Binding the DUF4174 domain-containing protein of Thalassobaculum

Target sequence: MNRRKILTLAGAGLVALAARPAQAGLLDKYRWKRRLLLVFAPVKPHPNLVVQRQRLKDAAAGLKEREVTIIEVVQDSVFVDGKLAIELNAKNLRKEFDTTIVEFNVVLIGKDGGEKLRRDEAVQVEELFKTIDAMPMRQQEMRQRGQKT

Starting minibinder, 74 residues: QRDFDFDDAKLLSVEVYPGKGPDNYIVIARFEKANGDIRYIVIKKDGKKQTTKYFTPEEYKNLKFKPEYARYIR

Predicted structure:
């Protein structure tokens, strides 16, 4: 209800319980295969980008176990797991995920394509893992691999 | 309603001025709009507080004299 809109939804009783779905298109190939961690930054030396990169590097094994693909959008460049991805457009990704070229954002997208977490500062990896590990699909994955603790 | 149309602007420069720790910094972005106008977008993070302000070149030239910006801009 962010502006005048003809809203046909019954707002009463409808809880905003579902994560906002990621917009279709640019990242559809990851749907049902990978979790996405999108990191948007205006510049390489942005303090939150520097901190976020170090935290992610330090937690690489846990991110791999949780099947997370890291997508960094920095100025006009997009990197997928650290490699330049010329097929992805930074401006279009910012539009898709509701951010701007001057903002820092971290966005976690589940395998279902839904937005699960959004922050405007670097996120602790423990918070990311807690969010992922609470997802039903993640819990099923852990049972299938025999991980009980 | 957006305060600035990023689709109709060319990024000319962007710089970060860090303070102490990762929660204190200023990002200054300079844009040229399609009509040739220059605009500065300044994002200031000061602890938990983050603000975004838009400046004309005239307004921008005076920022280094304002206390809330002077501690970051040298």
């Amino acid at each position: 209800m962010n502006r005048r809109k003809i809203l046909t939804l019954a707002g009463a009783g409808l809880v905003a319980l579902a994560a906002r779905p990621a917009q279709a298109g640019l990242l559809d190939k990851y749907r049902w295969k990978r979790r996405l961690l999108l990191v948007f930054a205006p510049v390489k030396p942005h303090p939150n980008l520097v901190v976020q990169r170090q935290r992610l590097k330090d937690a690489a094994a846990g991110l791999k176990e949780r099947e997370v693909t890291i997508i960094e959008v920095v100025q006009d460049s997009v990197f997928v797991d650290g490699k330049l991805a010329i097929e992805l457009n930074a401006k279009n990704l910012r539009k898709e995920f509701d951010t701007t070229i001057v903002e820092f954002n971290v966005v976690l997208i589940g395998k279902d394509g839904g937005e699960k977490l959004r922050r405007d500062e670097a996120v602790q990896v423990e918070e990311l893992f807690k969010t992922i590990d609470a997802m039903p699909m993640r819990q099923q994955e852990m049972r299938q691999r025999g991980q009980k603790t | 309603q957006r305060d600035f149309d990023f689709d109709d602007a060319k990024l000319l420069s962007v710089e970060v001025y860090p303070g102490k720790g990762p929660d204190n910094y200023i990002v200054i972005a300079r844009f040229e709009k399609a009509n040739g106008d220059i605009r500065y977008i300044v994002i200031k993070k000061d602890g938990k507080k983050q603000t975004t302000k838009y400046f004309t070149p005239e307004e921008y030239k005076n920022l280094k004299f304002k206390p809330e910006y002077a501690r970051y801009i040298r």

The site on the target combined a largely nonpolar stretch from Pro42 to Pro47, a hydrophobic loop patch at Ile101 and Val102, and polar or charged residues including Asn48, Lys95 and Glu121. The starting binder met the first stretch with Val14, Val16 and Tyr25, and the patch with Phe6, Phe31 and Ile43.

All structures and outcomes here were computed, not measured in an assay. Each variant made one replacement in the baseline, the best design up to that point, and was compared with it.

The takeaway for A29E was that predicted binding deteriorated sharply. The binder's Ala29, on strand 2, had only grazed target Val102, and with glutamate the binder could not be placed reliably. A charge was probably costly so near a hydrophobic surface.

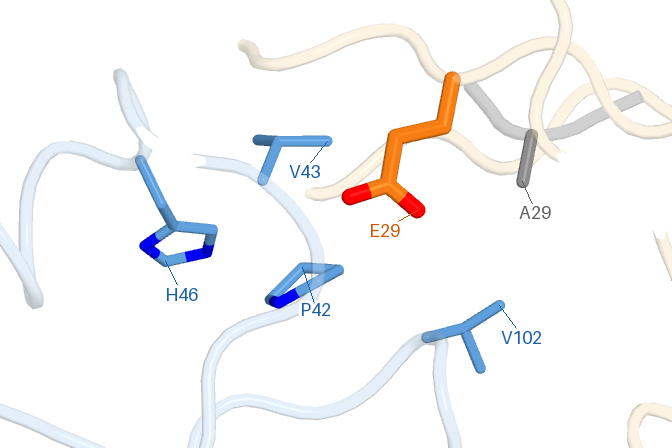
A29E is shown with the old side chain in gray, the new one in orange, and target Pro42, Val43, His46 and Val102 in blue. The close-ups each come from a single predicted structure, whose polar contacts are dashed; the text follows the consensus of the predictions, so the two can differ.

The computed guess was that Y25E weakened binding. The binder's Tyr25, also on strand 2, had hydrogen-bonded to target His46 and Asn48 while resting against His46 and Pro47. Glutamate left the binding arrangement uncertain, plausibly because it could not supply the ring's broad packing surface.

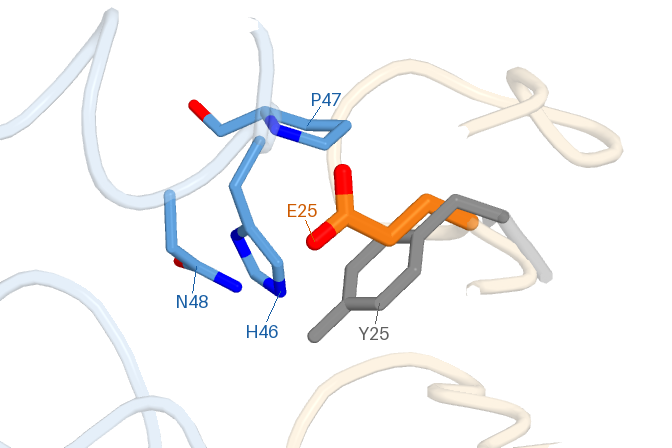
The Y25E variant is laid onto the earlier pose, beside target His46, Pro47 and Asn48.

According to the prediction, K45L made the binder worse at holding the target. Its Lys45, on strand 3, had formed a salt bridge with target Glu121. Leucine offered that acid no partner, which may explain why no dependable pose emerged.

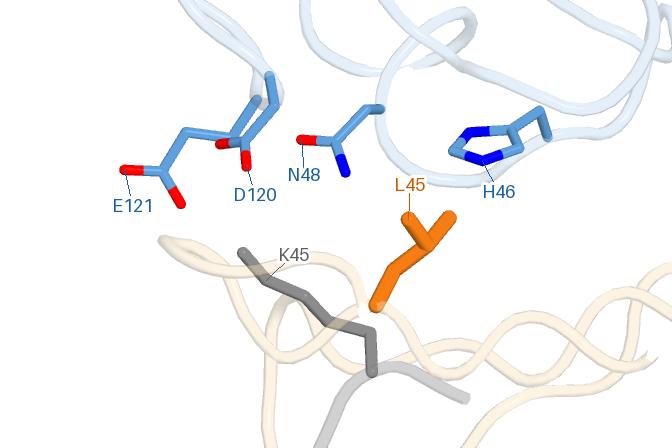
The K45L variant is laid onto the earlier pose, near target His46, Asn48, Asp120 and Glu121.

For K45R, the takeaway was improved predicted binding. Arginine kept the salt bridge to target Glu121, added another to Asp120 and hydrogen-bonded to that residue's backbone. Its broad guanidinium group seemed better suited than lysine's amine to spanning neighboring acids. Meanwhile, binder Val16 traded target Pro45 for His46. This variant became the baseline.

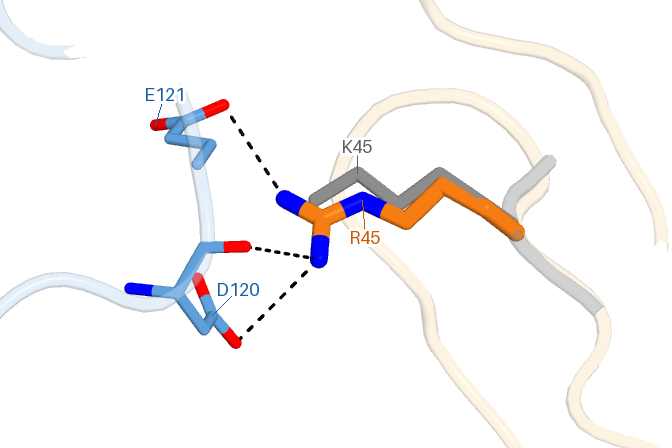
K45R is shown with target Asp120 and Glu121.

F31Y was expected to weaken binding. The binder's Phe31, on strand 2, had nestled against target Ile101 and Val102, whereas tyrosine hardly reached them, and binder Val27 lost contact with target Pro42. The added hydroxyl was presumably a poor fit for this nonpolar patch.

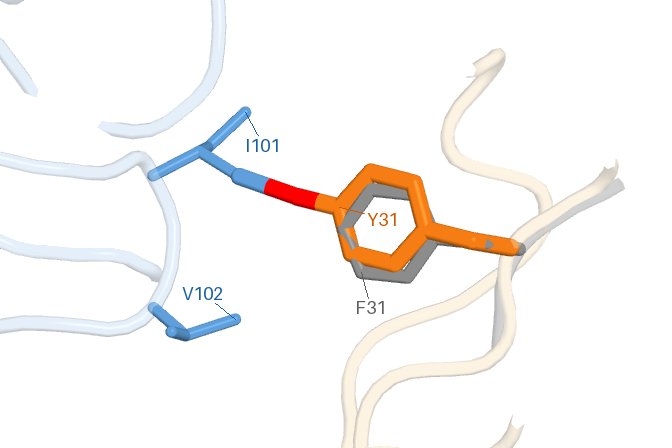
F31Y is shown with target Ile101 and Val102.

In the prediction, L11I loosened the binder's hold. Both side chains at this strand 1 position leaned on target Ile101. Binder Asp7 gained a backbone hydrogen bond to target Lys91, while binder Val16 parted from target His46. These mixed changes did not clearly explain the decline.

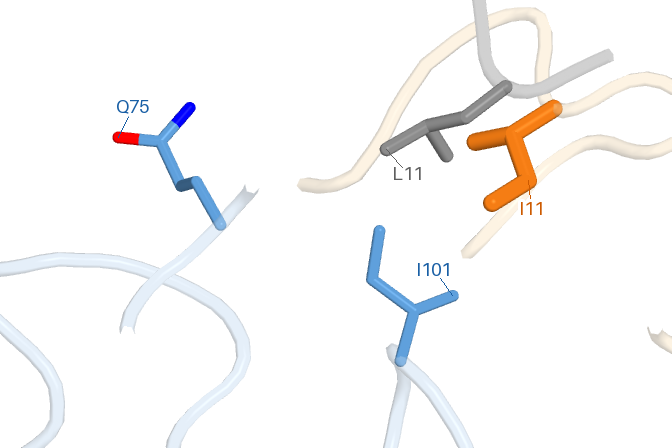
L11I appears beside target Gln75 and Ile101.

With Y25S, predicted binding deteriorated. Serine merely brushed target Pro47, the tyrosine's hydrogen bonds to target His46 and Asn48 disappeared, and the binder sat differently. Together with the glutamate result, this suggested that the aromatic side chain helped to seat the binder.

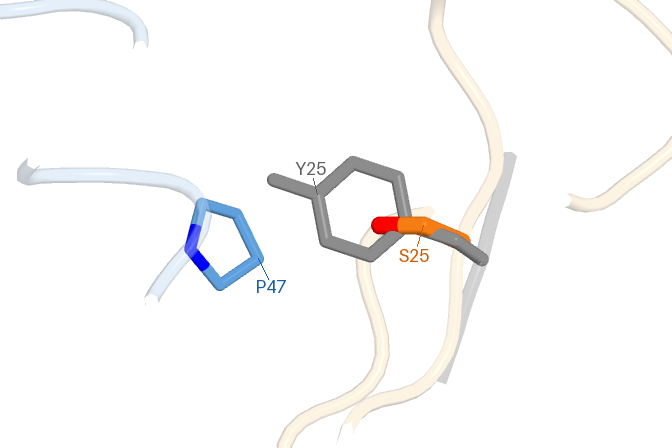
Y25S is shown near target Pro47, with the old binder laid onto the new pose.

The computed guess for D23N was stronger binding. The binder's loop residue Asp23 had held a negative charge close to target Glu121. Asparagine, similar in size but neutral, hydrogen-bonded to target Glu121 and Asn48, apparently turning repulsion into attraction. Binder Val14 also reached target Gln75 and binder Val16 regained target Pro45, although binder Tyr25 gave up its bond to target Asn48. D23N joined K45R in the baseline.

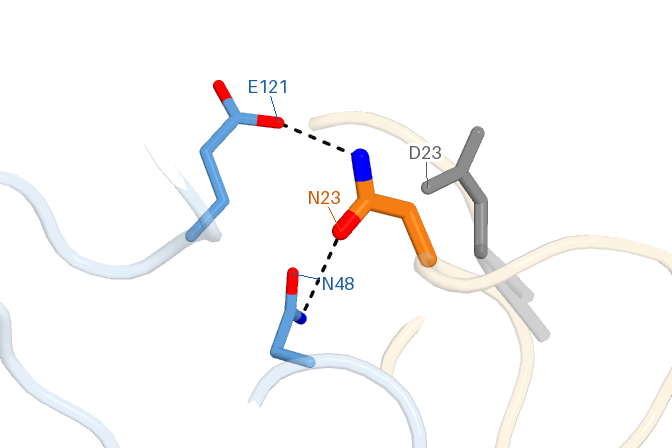
D23N is shown with target Asn48 and Glu121.

According to the prediction, P18M made the binder far worse at holding the target. On strand 1, methionine pressed against target Pro47, which proline had only skimmed, but the binder's Val14 and Val16 lost target Gln75 and Pro45, respectively. The longer side chain may have displaced the strand, or proline's rigidity may have mattered.

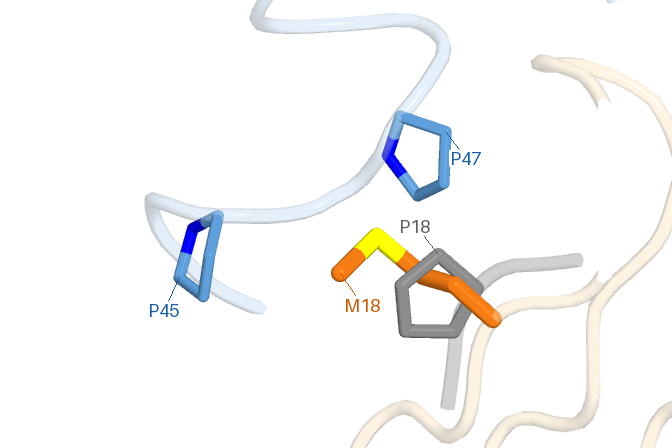
P18M appears beside target Pro45 and Pro47.

The takeaway for K66T was that predicted binding held steady. Neither lysine nor threonine made lasting contact with the target from this binder loop, so there was probably little to gain or lose. The baseline kept lysine.

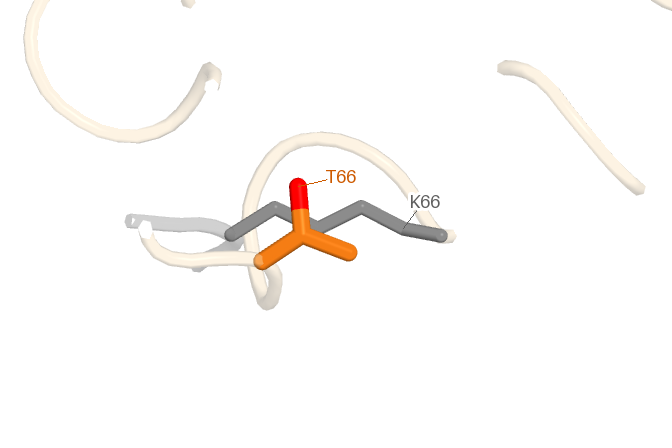
K66T is shown with no target residue close enough to draw.

I43R was expected to strengthen binding greatly. On binder strand 3, isoleucine had rested on target Val102. Arginine retained that contact and extended to target Glu103, adding packing and a salt bridge. The surroundings shifted too: binder Val14 met target Pro42, and binder Val27 and Ile41 met target Val102, while binder Phe6 left target Thr100, Ile101 and Val102. Either the charge or the repacking could have contributed. I43R was carried into the baseline.

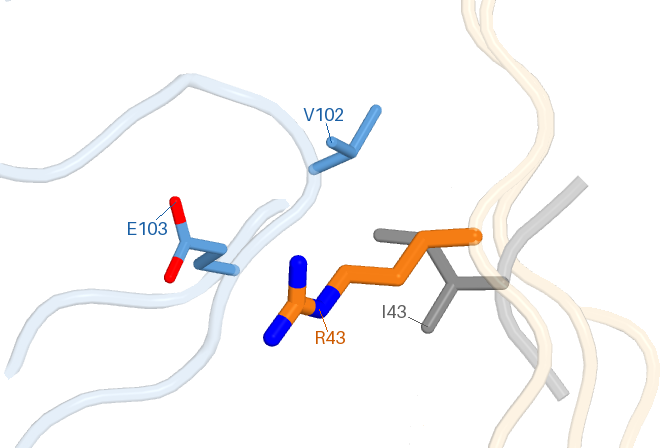
I43R is shown with target Val102 and Glu103.

By the prediction, V27I left the binder's hold about the same. The larger side chain on strand 2 kept target Pro42 and Val102 and added His46, but binder Val16 lost its own contact with that histidine. The changes may have canceled out, and valine stayed.

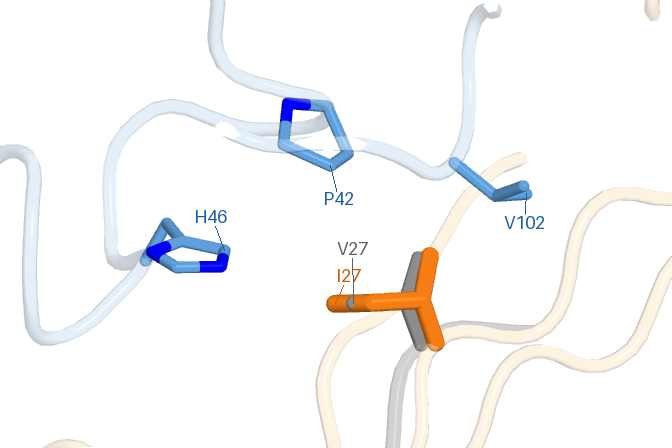
V27I appears among target Pro42, His46 and Val102.

For A29F, predicted binding held steady. Alanine had lightly touched target Ile101 and Val102, while phenylalanine settled against Pro42 and Val102. Binder Phe6 regained its former partners, but binder Leu11 lost target Ile101, and binder Val14 lost target Pro42 and Gln75. The position seemed to tolerate nonpolar bulk better than the earlier negative charge. The baseline retained alanine.

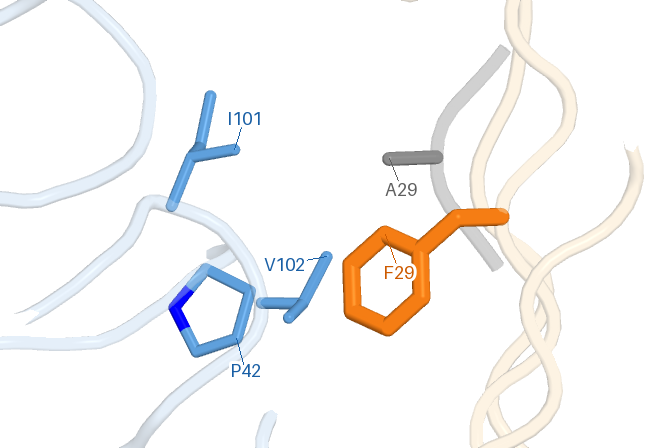
A29F is shown with target Pro42, Ile101 and Val102.

The computed guess was that R43H left binding essentially unchanged. Histidine stayed against target Val102 but dropped the contacts with Glu103, and binder Tyr25 lost its hydrogen bond to target His46. Arginine remained in the baseline, though its salt bridge now looked dispensable.

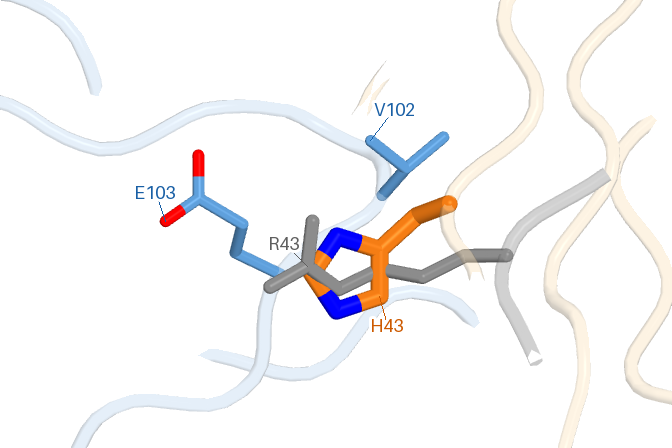
R43H appears beside target Val102 and Glu103.

According to the prediction, V16D made the binder's hold much poorer. Its Val16, on strand 1, had fitted against target Val43, Pro45 and His46. Aspartate lost Pro45 and hydrogen-bonded to His46, while binder Tyr25 ceased to do so. New contacts from binder Phe6 to target Thr100 and binder Pro22 to target Pro47 did not compensate. Stripping water from a carboxylate in these nonpolar surroundings was the likely cost.

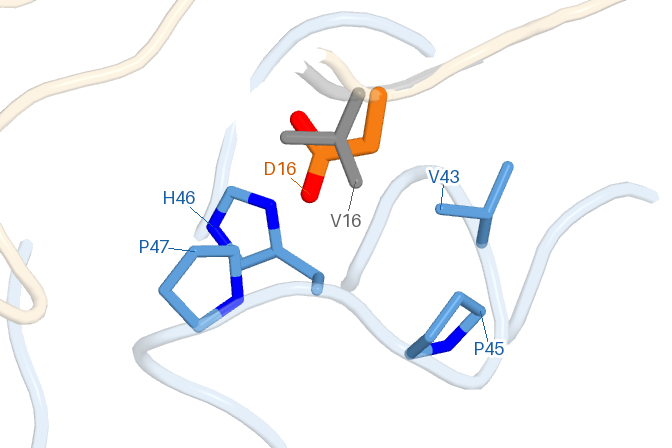
V16D is shown with target Val43, Pro45, His46 and Pro47.

The takeaway for R43L was little change in predicted binding. Leucine lay against target Val102 and Glu103 without a salt bridge, and binder Gln50 lost a hydrogen bond to target Asp120. Since arginine, histidine and leucine fared alike, the earlier gain probably owed more to removing isoleucine, whose branch next to the backbone may have hindered packing, than to adding charge. Arginine was kept.

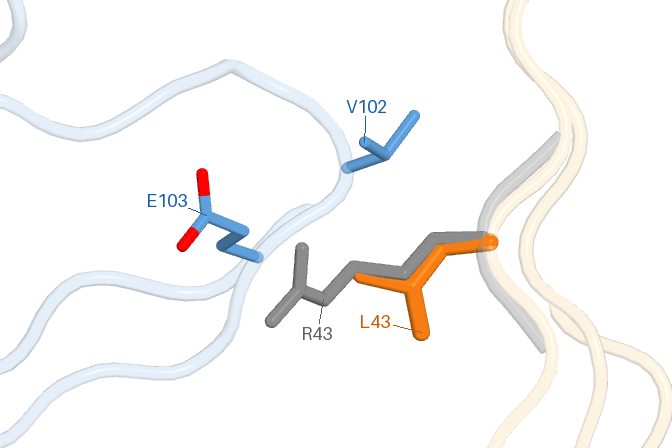
R43L is shown near target Val102 and Glu103, with the old binder laid onto the new pose.

I41A was expected to leave binding much as it was. The binder's Ile41, on strand 3, had leaned on target Val102, which alanine scarcely reached. That contact appeared secondary, perhaps because other binder side chains also covered the valine. The baseline did not change.

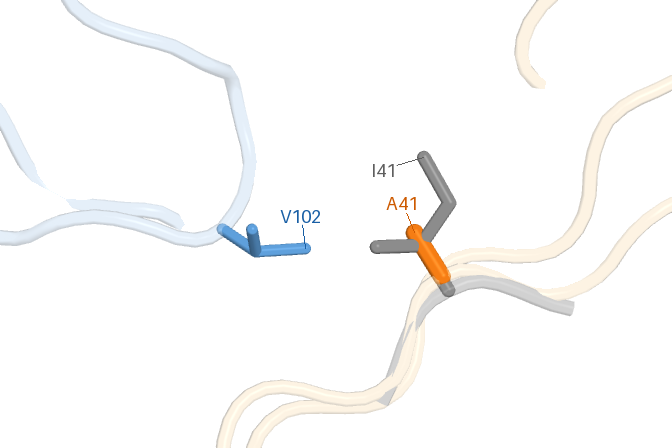
I41A appears beside target Val102.

The best design overall carried D23N, I43R and K45R. It was predicted to bind far better than the starting design, and its interface was modelled with confidence.

Final sequence: QRDFDFDDAKLLSVEVYPGKGPNNYIVIARFEKANGDIRYIVRKRDGKKQTTKYFTPEEYKNLKFKPEYARYIR

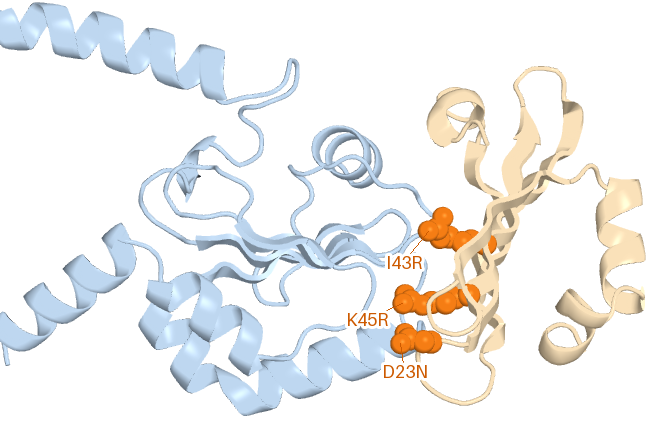
The whole final complex is shown with the target in pale blue, the binder in pale orange, and side chains that differ from the start as orange spheres.

The predictions favored a binder with a nonpolar center. Its Val14, Val16 and Tyr25 covered the target stretch from Pro42 to Pro47, while its Leu11, Val27 and Phe31 met target Ile101 and Val102. Around that center, they favored neutral, hydrogen-bonding asparagine at binder position 23, facing target Asn48 and Glu121, and arginine at binder position 45, facing the target's acidic Asp120 and Glu121. Binder position 43 did best with a side chain that reached target Val102 without branching next to the backbone, whether charged or not.

The predictions tolerated larger nonpolar residues at binder positions 27 and 29, alanine at 41 and threonine at 66, without rewarding them. They argued against acids at binder positions 16, 23, 25 and 29, against losing the ring at 25 or the positive charge at 45, and against isoleucine at 11 or 43, methionine at 18 and tyrosine at 31.